# Side-chain swaps in an antibody Fv against a bacterial Activator of Hsp90 ATPase homolog 1-like protein

Target sequence: MNQQNYHCSIAADVTPHEAFEAVNHVNEWWAKKIEGSAEKLNDVFTVRFGDTWVAFKIAEFIPDKKVVWQVTDCYLPWLNDKTEWNGTSVAFEISALGDETQVTLTHIGLVPGVECYGMCEAGWNHHFRESFFKLLTEHVGAPE

Starting Fv, numbered sequentially along its heavy (H:) and light (L:) chains, with unprefixed residues below belonging to the target: VH: QVQLQQSGPELVRPGASVKMSCKASGYSSTILDMHWVKQRPGQALEWIGMINGFQDYTTLNQKFRGKATLNVDKSSNTAYMQLSSLTSEDSAVYYCARKRRKEFYWGQGTTLTVSS VL: DIQMTQSPASLSASVGETVTITCRASENINKYLTWYQQKQGKSPQLLVYNANNLAEGVPSRFSGSGSGTQFSLKINSLQPEDFGGYFCQHYLRFPLTFGGGTKLEVK

The predicted pose of the binder on its target:
Amino acid sequence: MNQQNYHCSIAADVTPHEAFEAVNHVNEWWAKKIEGSAEKLNDVFTVRFGDTWVAFKIAEFIPDKKVVWQVTDCYLPWLNDKTEWNGTSVAFEISALGDETQVTLTHIGLVPGVECYGMCEAGWNHHFRESFFKLLTEHVGAPE
Amino acid sequence: QVQLQQSGPELVRPGASVKMSCKASGYSSTILDMHWVKQRPGQALEWIGMINGFQDYTTLNQKFRGKATLNVDKSSNTAYMQLSSLTSEDSAVYYCARKRRKEFYWGQGTTLTVSS
Amino acid sequence: DIQMTQSPASLSASVGETVTITCRASENINKYLTWYQQKQGKSPQLLVYNANNLAEGVPSRFSGSGSGTQFSLKINSLQPEDFGGYFCQHYLRFPLTFGGGTKLEVK
Repeated sequence: MNQQNYHCSIAADVTPHEAFEAVNHVNEWWAKKIEGSAEKLNDVFTVRFGDTWVAFKIAEFIPDKKVVWQVTDCYLPWLNDKTEWNGTSVAFEISALGDETQVTLTHIGLVPGVECYGMCEAGWNHHFRESFFKLLTEHVGAPE
Repeated sequence: QVQLQQSGPELVRPGASVKMSCKASGYSSTILDMHWVKQRPGQALEWIGMINGFQDYTTLNQKFRGKATLNVDKSSNTAYMQLSSLTSEDSAVYYCARKRRKEFYWGQGTTLTVSS
Repeated sequence: DIQMTQSPASLSASVGETVTITCRASENINKYLTWYQQKQGKSPQLLVYNANNLAEGVPSRFSGSGSGTQFSLKINSLQPEDFGGYFCQHYLRFPLTFGGGTKLEVK
């Protein structure tokens, strides 16, 4: 089935480098509780929200251009399929938009047919579209 | 350089609404973040808010919630601000300003006079 | 909201003198501070960004300094074109706020 992966784009008056650094400071926009490191290729880190957690490996790391997080394990207790994110990937692509910078988040494997799509779409809209954008424009995000 | 051209002076009655414009032109002029600022004589400048035209995201100063509405027309590369329920305290010069990196580029200002 | 307190509100000086204008922030704003010049009837013109970086085309007699909560704009050897209004602005987070301004007048 050729359903489209979730994606969201934002643009802000920052350099590509500033956007790239902000993506990697995961505790400043997404989750306050981070275990591990998100600083280079093959780094592993886990985000936590109460009983929910997701473990990642950085599978691509192209300075100022791209970061890919591969989901290696997770526990999503609010779903029937508590490991639904396993094997999916979250890609951040950074590009110029004139003198500004565009960042696109694509969650590869998050498609309308999966159990969490509606709730996970709302989650990404909150964490990426709002909190990450706030980090870029106001220097302080709203991680949870 | 980005150039910001604002609409002309407005003379309006109390209780009315007004809509003023700010057209961006020049190299790399696509409206992304547009700020609006109020300046009354003898007073500090007041930031009204910002609109991001890429996301249609607006942030307003709490003082201007219910007073100001910000919009962007992407096809004409023009930002708009509407002020409602006008009183004499709304008489001021209004600037649009675009932040580009660490600099603000200002329009020439729109003078609003509210009189009975 | 972050309050910006600017002093003095007015200042009289002669051509050739050196003057200093200060801004104080109600909380730490790092170096996220801008200085503007505004001539009567004109839009603001950028002088200094990031507290101590001169904007392009601004004469070297202008300088900005400070970080945290205390900031200064210094004008060495005043020229006739330097008389007018000056104000600071922080850009750490929204709402953006401005100093009350300083009117620099010829003595």

Every structure and outcome here is a computer prediction, untested by experiment.

## H: arginine 101 to phenylalanine

H:Arg101, in CDR-H3, forms a salt bridge with Asp13, touches Thr15 and makes backbone hydrogen bonds with Asp13 and Asp99. Can an aromatic ring stand in?

Computed binding goes down, so the starting design remains the parent, the best so far. The candidate cannot be placed reliably on the target, probably because a ring offers this acidic patch neither positive charge nor hydrogen-bond donors.

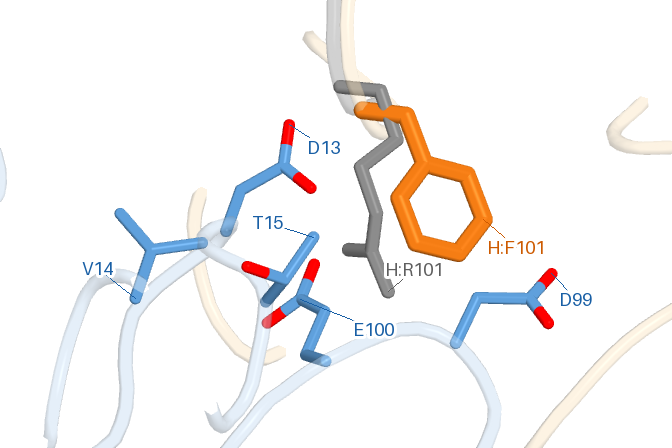
H: arginine 101 to phenylalanine beside Asp13, Thr15 and Asp99, with the old side chain gray, the new one orange and target residues blue. Dashes in these pictures mark polar contacts in a single prediction; only those that persist from model to model count as bonds in the text.

## H: arginine 100 to glutamate

H:Arg100 pairs with Asp99 and makes a backbone hydrogen bond to Asp13. What happens when its charge is reversed?

Predicted affinity decreases, and the parent stays. The binding geometry becomes uncertain, plausibly because the two aspartates repel the new carboxylate.

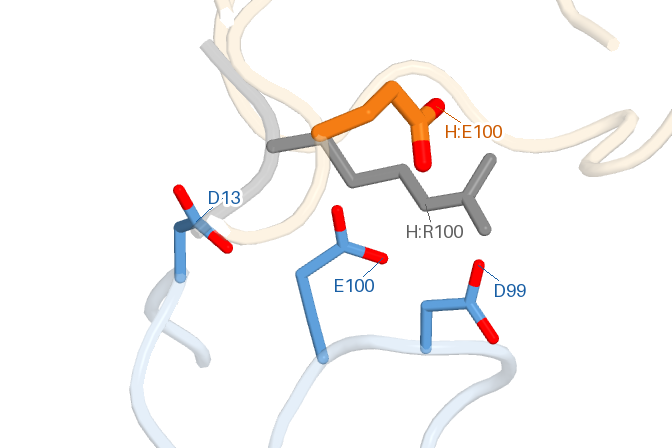
H: arginine 100 to glutamate, overlaid on the parent's pose near Asp13, Asp99 and Glu100.

## H: aspartate 33 to glutamate

H:Asp33, in CDR-H1, only grazes Asp13. Does a longer acid make a difference?

The swap is predicted to be helpful, and the candidate becomes the parent. H:Glu33 sits close to the like charge of Asp13, which would normally be unfavorable, so the contacts do not explain the gain.

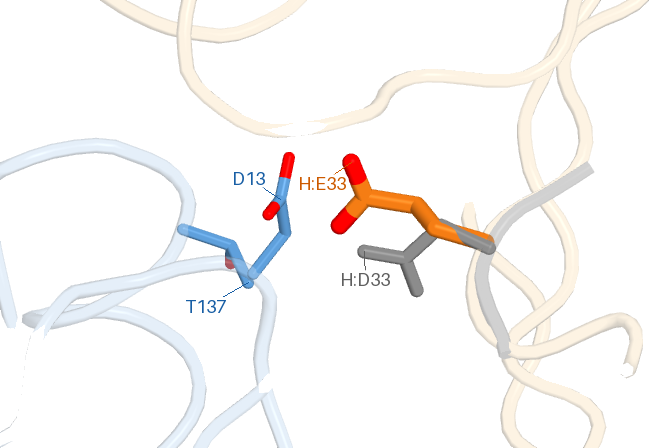
H: aspartate 33 to glutamate, with Asp13 and Thr137.

## H: tyrosine 57 to tryptophan and H: arginine 101 to alanine

H:Tyr57, in CDR-H2, rests against Phe133, while H:Arg101 hydrogen-bonds with Asp13 and Asp99. How does a larger ring fare alongside a much shorter side chain?

This candidate is expected to be a much weaker binder and is set aside. No dependable complex emerges. Losing the arginine is a plausible cause, but tryptophan may also fit poorly, and the two effects cannot be separated.

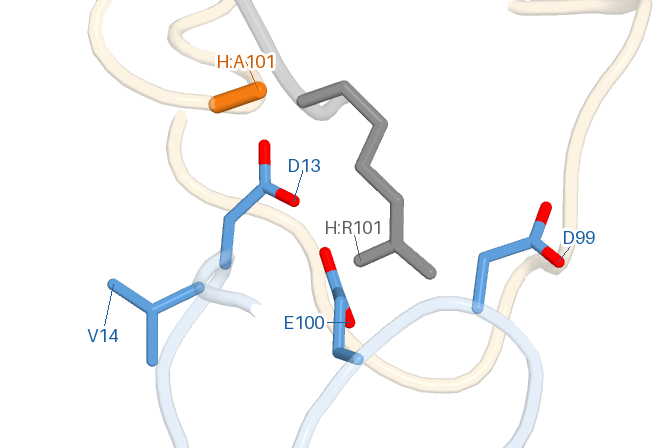
H: arginine 101 to alanine, with Asp13, Asp99 and Glu100.

## H: arginine 100 to aspartate

In the current parent, H:Arg100 forms a salt bridge with Asp99. Can a short acid take its place?

Computed binding goes down sharply, leaving the parent unchanged. The Fv has no well-defined position on the target. As with glutamate, the likely trouble is negative charge facing an already acidic loop.

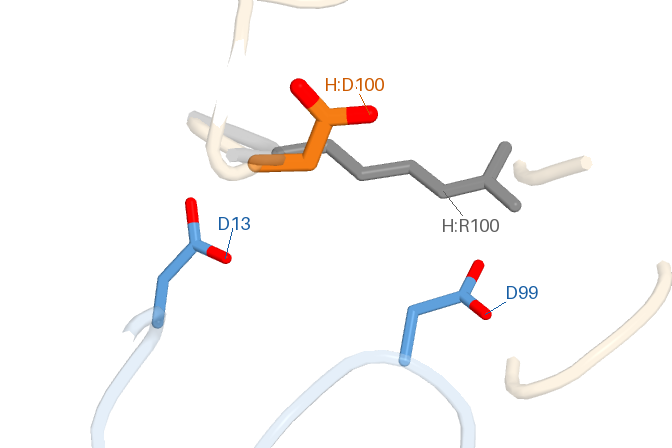
H: arginine 100 to aspartate, near Asp13 and Asp99.

## H: tyrosine 57 to proline

The ring of H:Tyr57 lies against Phe133. Will compact, rigid proline serve here?

The swap is predicted to be very harmful and is dropped. The model cannot settle on a binding mode. Proline removes the aromatic contact and restricts the backbone, and either could unsettle CDR-H2.

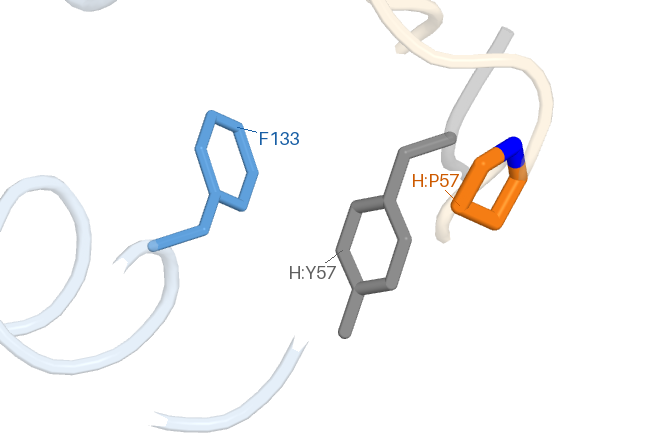
H: tyrosine 57 to proline, next to Phe133.

## H: arginine 100 to glutamate and H: arginine 101 to aspartate

H:Arg100 pairs with Asp99, and H:Arg101 hydrogen-bonds with both Asp13 and Asp99. What if both become acids?

Predicted affinity decreases steeply, and neither swap is kept. The arrangement of the complex is unresolved. Two carboxylates would probably turn the loop's attraction to this patch into repulsion.

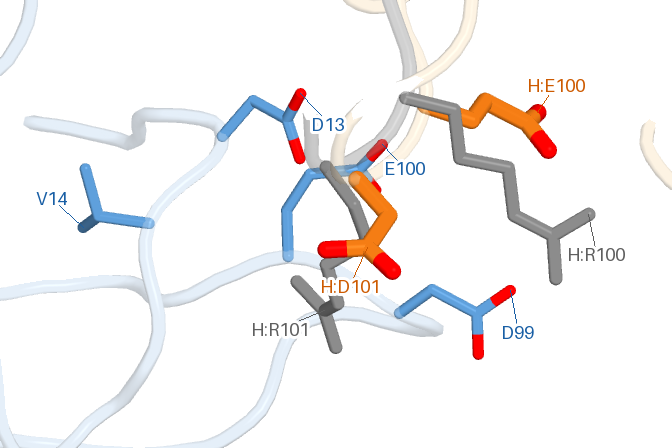
H: arginine 100 to glutamate and H: arginine 101 to aspartate, overlaid on the parent's pose by Asp13, Asp99 and Glu100.

## H: lysine 102 to tyrosine

H:Lys102 makes only glancing contact with Glu18. Is there room for an aromatic residue?

Computed binding falls a long way, so the lysine stays. The candidate lacks a trustworthy placement. So light a contact hardly explains the loss, though the lysine may supply longer-range attraction or help shape CDR-H3.

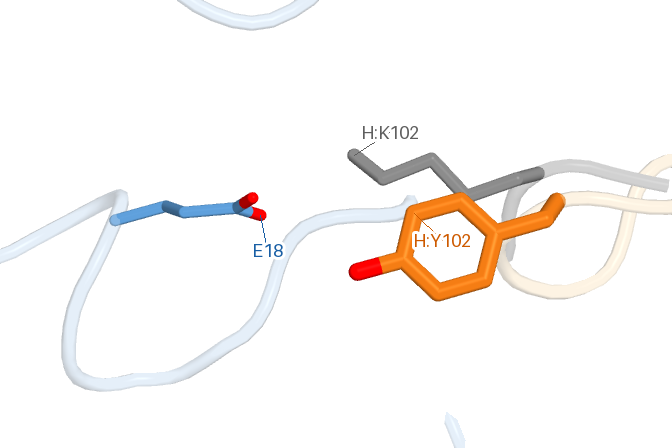
H: lysine 102 to tyrosine, near Glu18.

## L: leucine 92 to tyrosine

L:Leu92, in CDR-L3, leans on His139. What does a ring do against this histidine?

The candidate is expected to be a stronger binder and takes over as parent. L:Tyr92 keeps the contact and adds a backbone hydrogen bond to His139. Elsewhere, L:Tyr32 gains a hydrogen bond to His139 and H:Lys102 a backbone one to Asp13, while H:Gln55 loses one to the backbone of Arg129. The broad ring may seat the light chain more snugly.

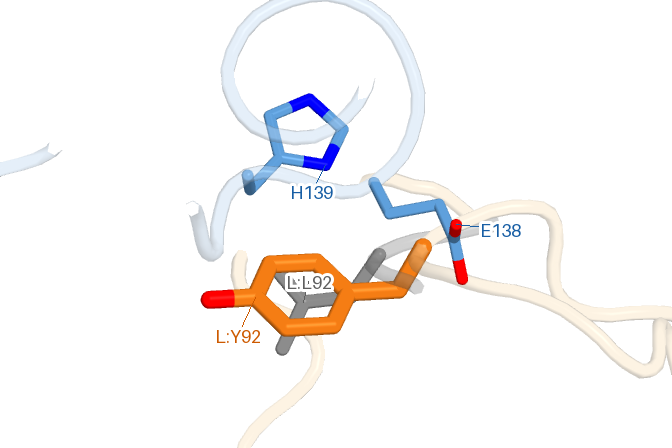
L: leucine 92 to tyrosine, with Glu138 and His139.

## H: phenylalanine 54 to proline and H: tyrosine 57 to valine

H:Phe54 covers Ser9, Ile10, Ala11, Leu97 and Gln102 on the target's strands, and H:Tyr57 meets Phe133. Can smaller nonpolar residues do these jobs?

Together the swaps are predicted to be very harmful, and the parent stands. No convincing complex forms in the model. Removing both rings probably strips away much hydrophobic contact, though neither swap can be singled out.

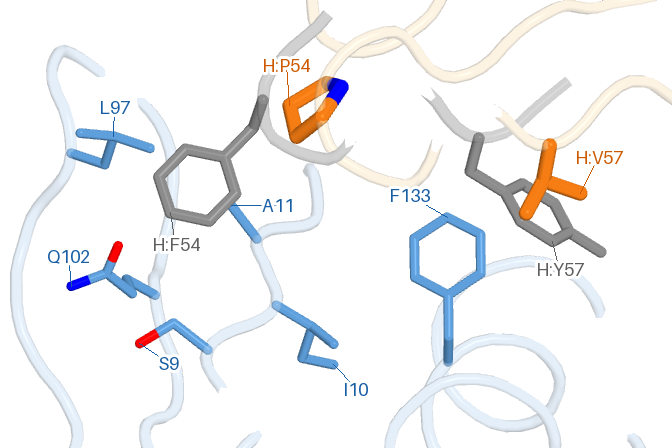
H: phenylalanine 54 to proline and H: tyrosine 57 to valine, with Ile10, Leu97, Gln102 and Phe133.

## H: arginine 100 to valine

H:Arg100 lies against Asp99 and forms a salt bridge with it. How does a small, neutral side chain compare?

Predicted affinity increases, making this the new parent. H:Val100 merely brushes Asp13 and Glu100, and H:Arg98 loses its salt bridge to Glu100. However, CDR-H1 engages: H:Tyr27 hydrogen-bonds to the backbone of Asp99, H:Ser29 hydrogen-bonds to Glu100, and H:Leu32 meets Leu97. Less bulk may let that loop approach, which suggests the acids fared poorly here through repulsion rather than loss of the salt bridge.

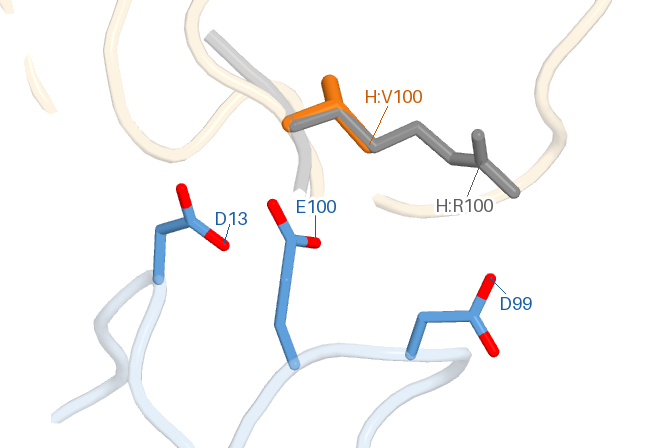
H: arginine 100 to valine, among Asp13, Asp99 and Glu100.

## H: arginine 101 to aspartate and L: leucine 96 to alanine

H:Arg101 now has a salt bridge to Asp99 and a backbone hydrogen bond to Asp13, while L:Leu96 has no consistent target contact. What comes of changing both?

Computed binding goes down greatly, and both swaps are discarded. Where the Fv sits becomes unclear. An acid between two aspartates is the likelier cause, but a structural role for L:Leu96 cannot be excluded.

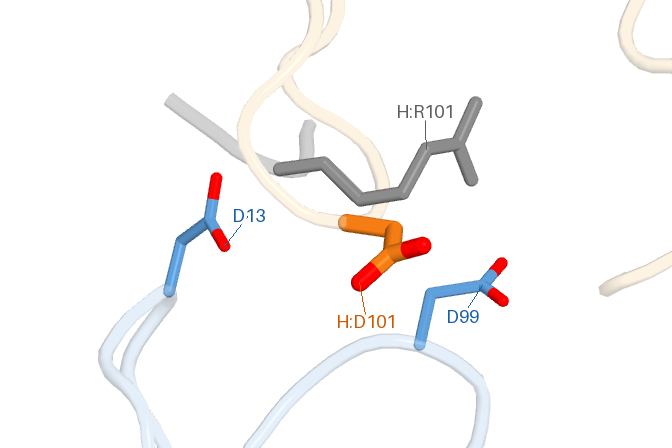
H: arginine 101 to aspartate, with Asp13 and Asp99.

## H: glutamine 55 to methionine and L: tyrosine 92 to phenylalanine

H:Gln55 contacts Ile10 and Phe133 and makes a backbone hydrogen bond to Arg129. L:Tyr92 touches His139 and Val140, with a backbone hydrogen bond to the histidine. What happens when both become less polar?

The pair is predicted to be helpful, and both swaps enter the parent. H:Met55 retains the glutamine's contacts, and L:Phe92 keeps those with His139, though no longer with Val140. Methionine may better suit its hydrophobic neighbors, and the tyrosine hydroxyl seems dispensable, but the gain cannot be assigned to either swap.

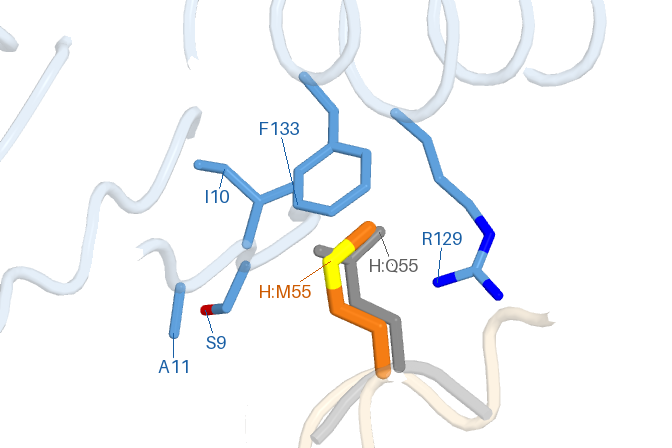
H: glutamine 55 to methionine, with Ile10, Arg129 and Phe133.

## H: methionine 55 to glutamate

H:Met55 nestles against Ile10 and Phe133, with a backbone hydrogen bond to Arg129. Could an acid make use of that nearby arginine?

The candidate is expected to be a weaker binder, so methionine stays. H:Glu55 only skims Ile10 and Arg129, forms no salt bridge and loses Phe133. A carboxylate is probably costly to bury in this nonpolar spot.

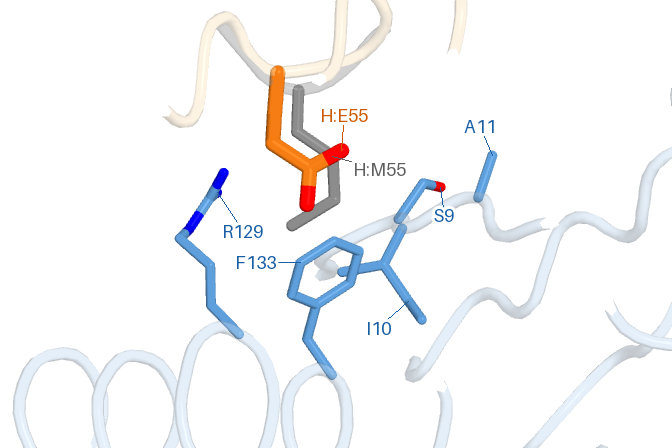
H: methionine 55 to glutamate, with Ile10, Arg129 and Phe133.

## H: arginine 101 to glycine

H:Arg101 pairs with Asp99 and holds Asp13 through a backbone hydrogen bond. Is the backbone alone enough?

Predicted affinity decreases drastically, and the parent is retained. The bound orientation is left in doubt. Glycine removes the charge and may loosen the loop, and every replacement tried here points to a need for the arginine side chain.

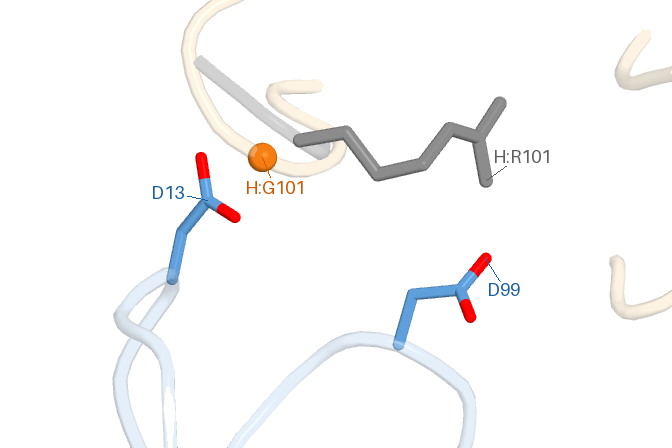
H: arginine 101 to glycine, overlaid on the parent's pose near Asp13 and Asp99.

## The best design

The best design carries H:Glu33, H:Met55, H:Val100 and L:Phe92. It is expected to be a much stronger binder than the starting Fv, and its interface is modelled with confidence.

Final sequence: VH: QVQLQQSGPELVRPGASVKMSCKASGYSSTILEMHWVKQRPGQALEWIGMINGFMDYTTLNQKFRGKATLNVDKSSNTAYMQLSSLTSEDSAVYYCARKVRKEFYWGQGTTLTVSS VL: DIQMTQSPASLSASVGETVTITCRASENINKYLTWYQQKQGKSPQLLVYNANNLAEGVPSRFSGSGSGTQFSLKINSLQPEDFGGYFCQHYFRFPLTFGGGTKLEVK

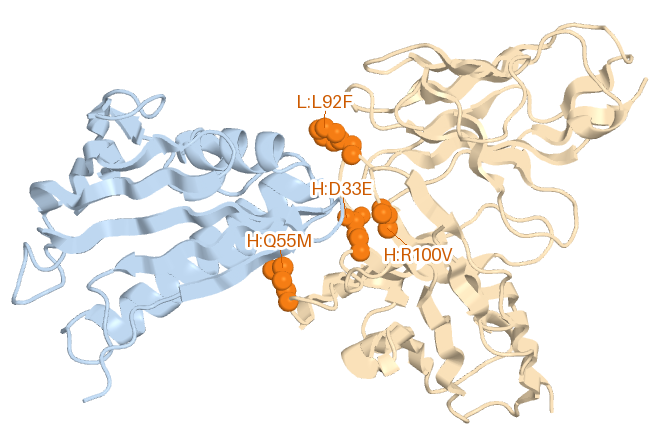
The final complex, with the target pale blue, the binder pale orange and side chains that differ from the start as orange spheres.

## What this target wants from a binder

At the acidic patch, the predictions favor well-placed positive charges: H:Lys99 pairs with Asp13, H:Arg101 with Asp99 and H:Lys102 with Glu18. Small, neutral valine is preferred at H:100, with H:Tyr27 and H:Ser29 supplying hydrogen bonds nearby. Glutamate is favored over aspartate at H:33, for reasons the contacts leave open.

Across Ile10, Leu97 and Phe133, the favored design presents a largely hydrophobic face of H:Leu32, H:Met50, H:Phe54, H:Met55 and H:Tyr57, with H:Asn52 hydrogen-bonding to the backbone of Ala11. At His139, the predictions favor an aromatic ring at L:92 alongside L:Tyr32, while L:Arg93 and L:Phe94 contact Glu138.

They argue against acids at H:55 and H:100, replacing H:Arg101, tyrosine at H:102, proline at H:57, and removing both CDR-H2 rings together.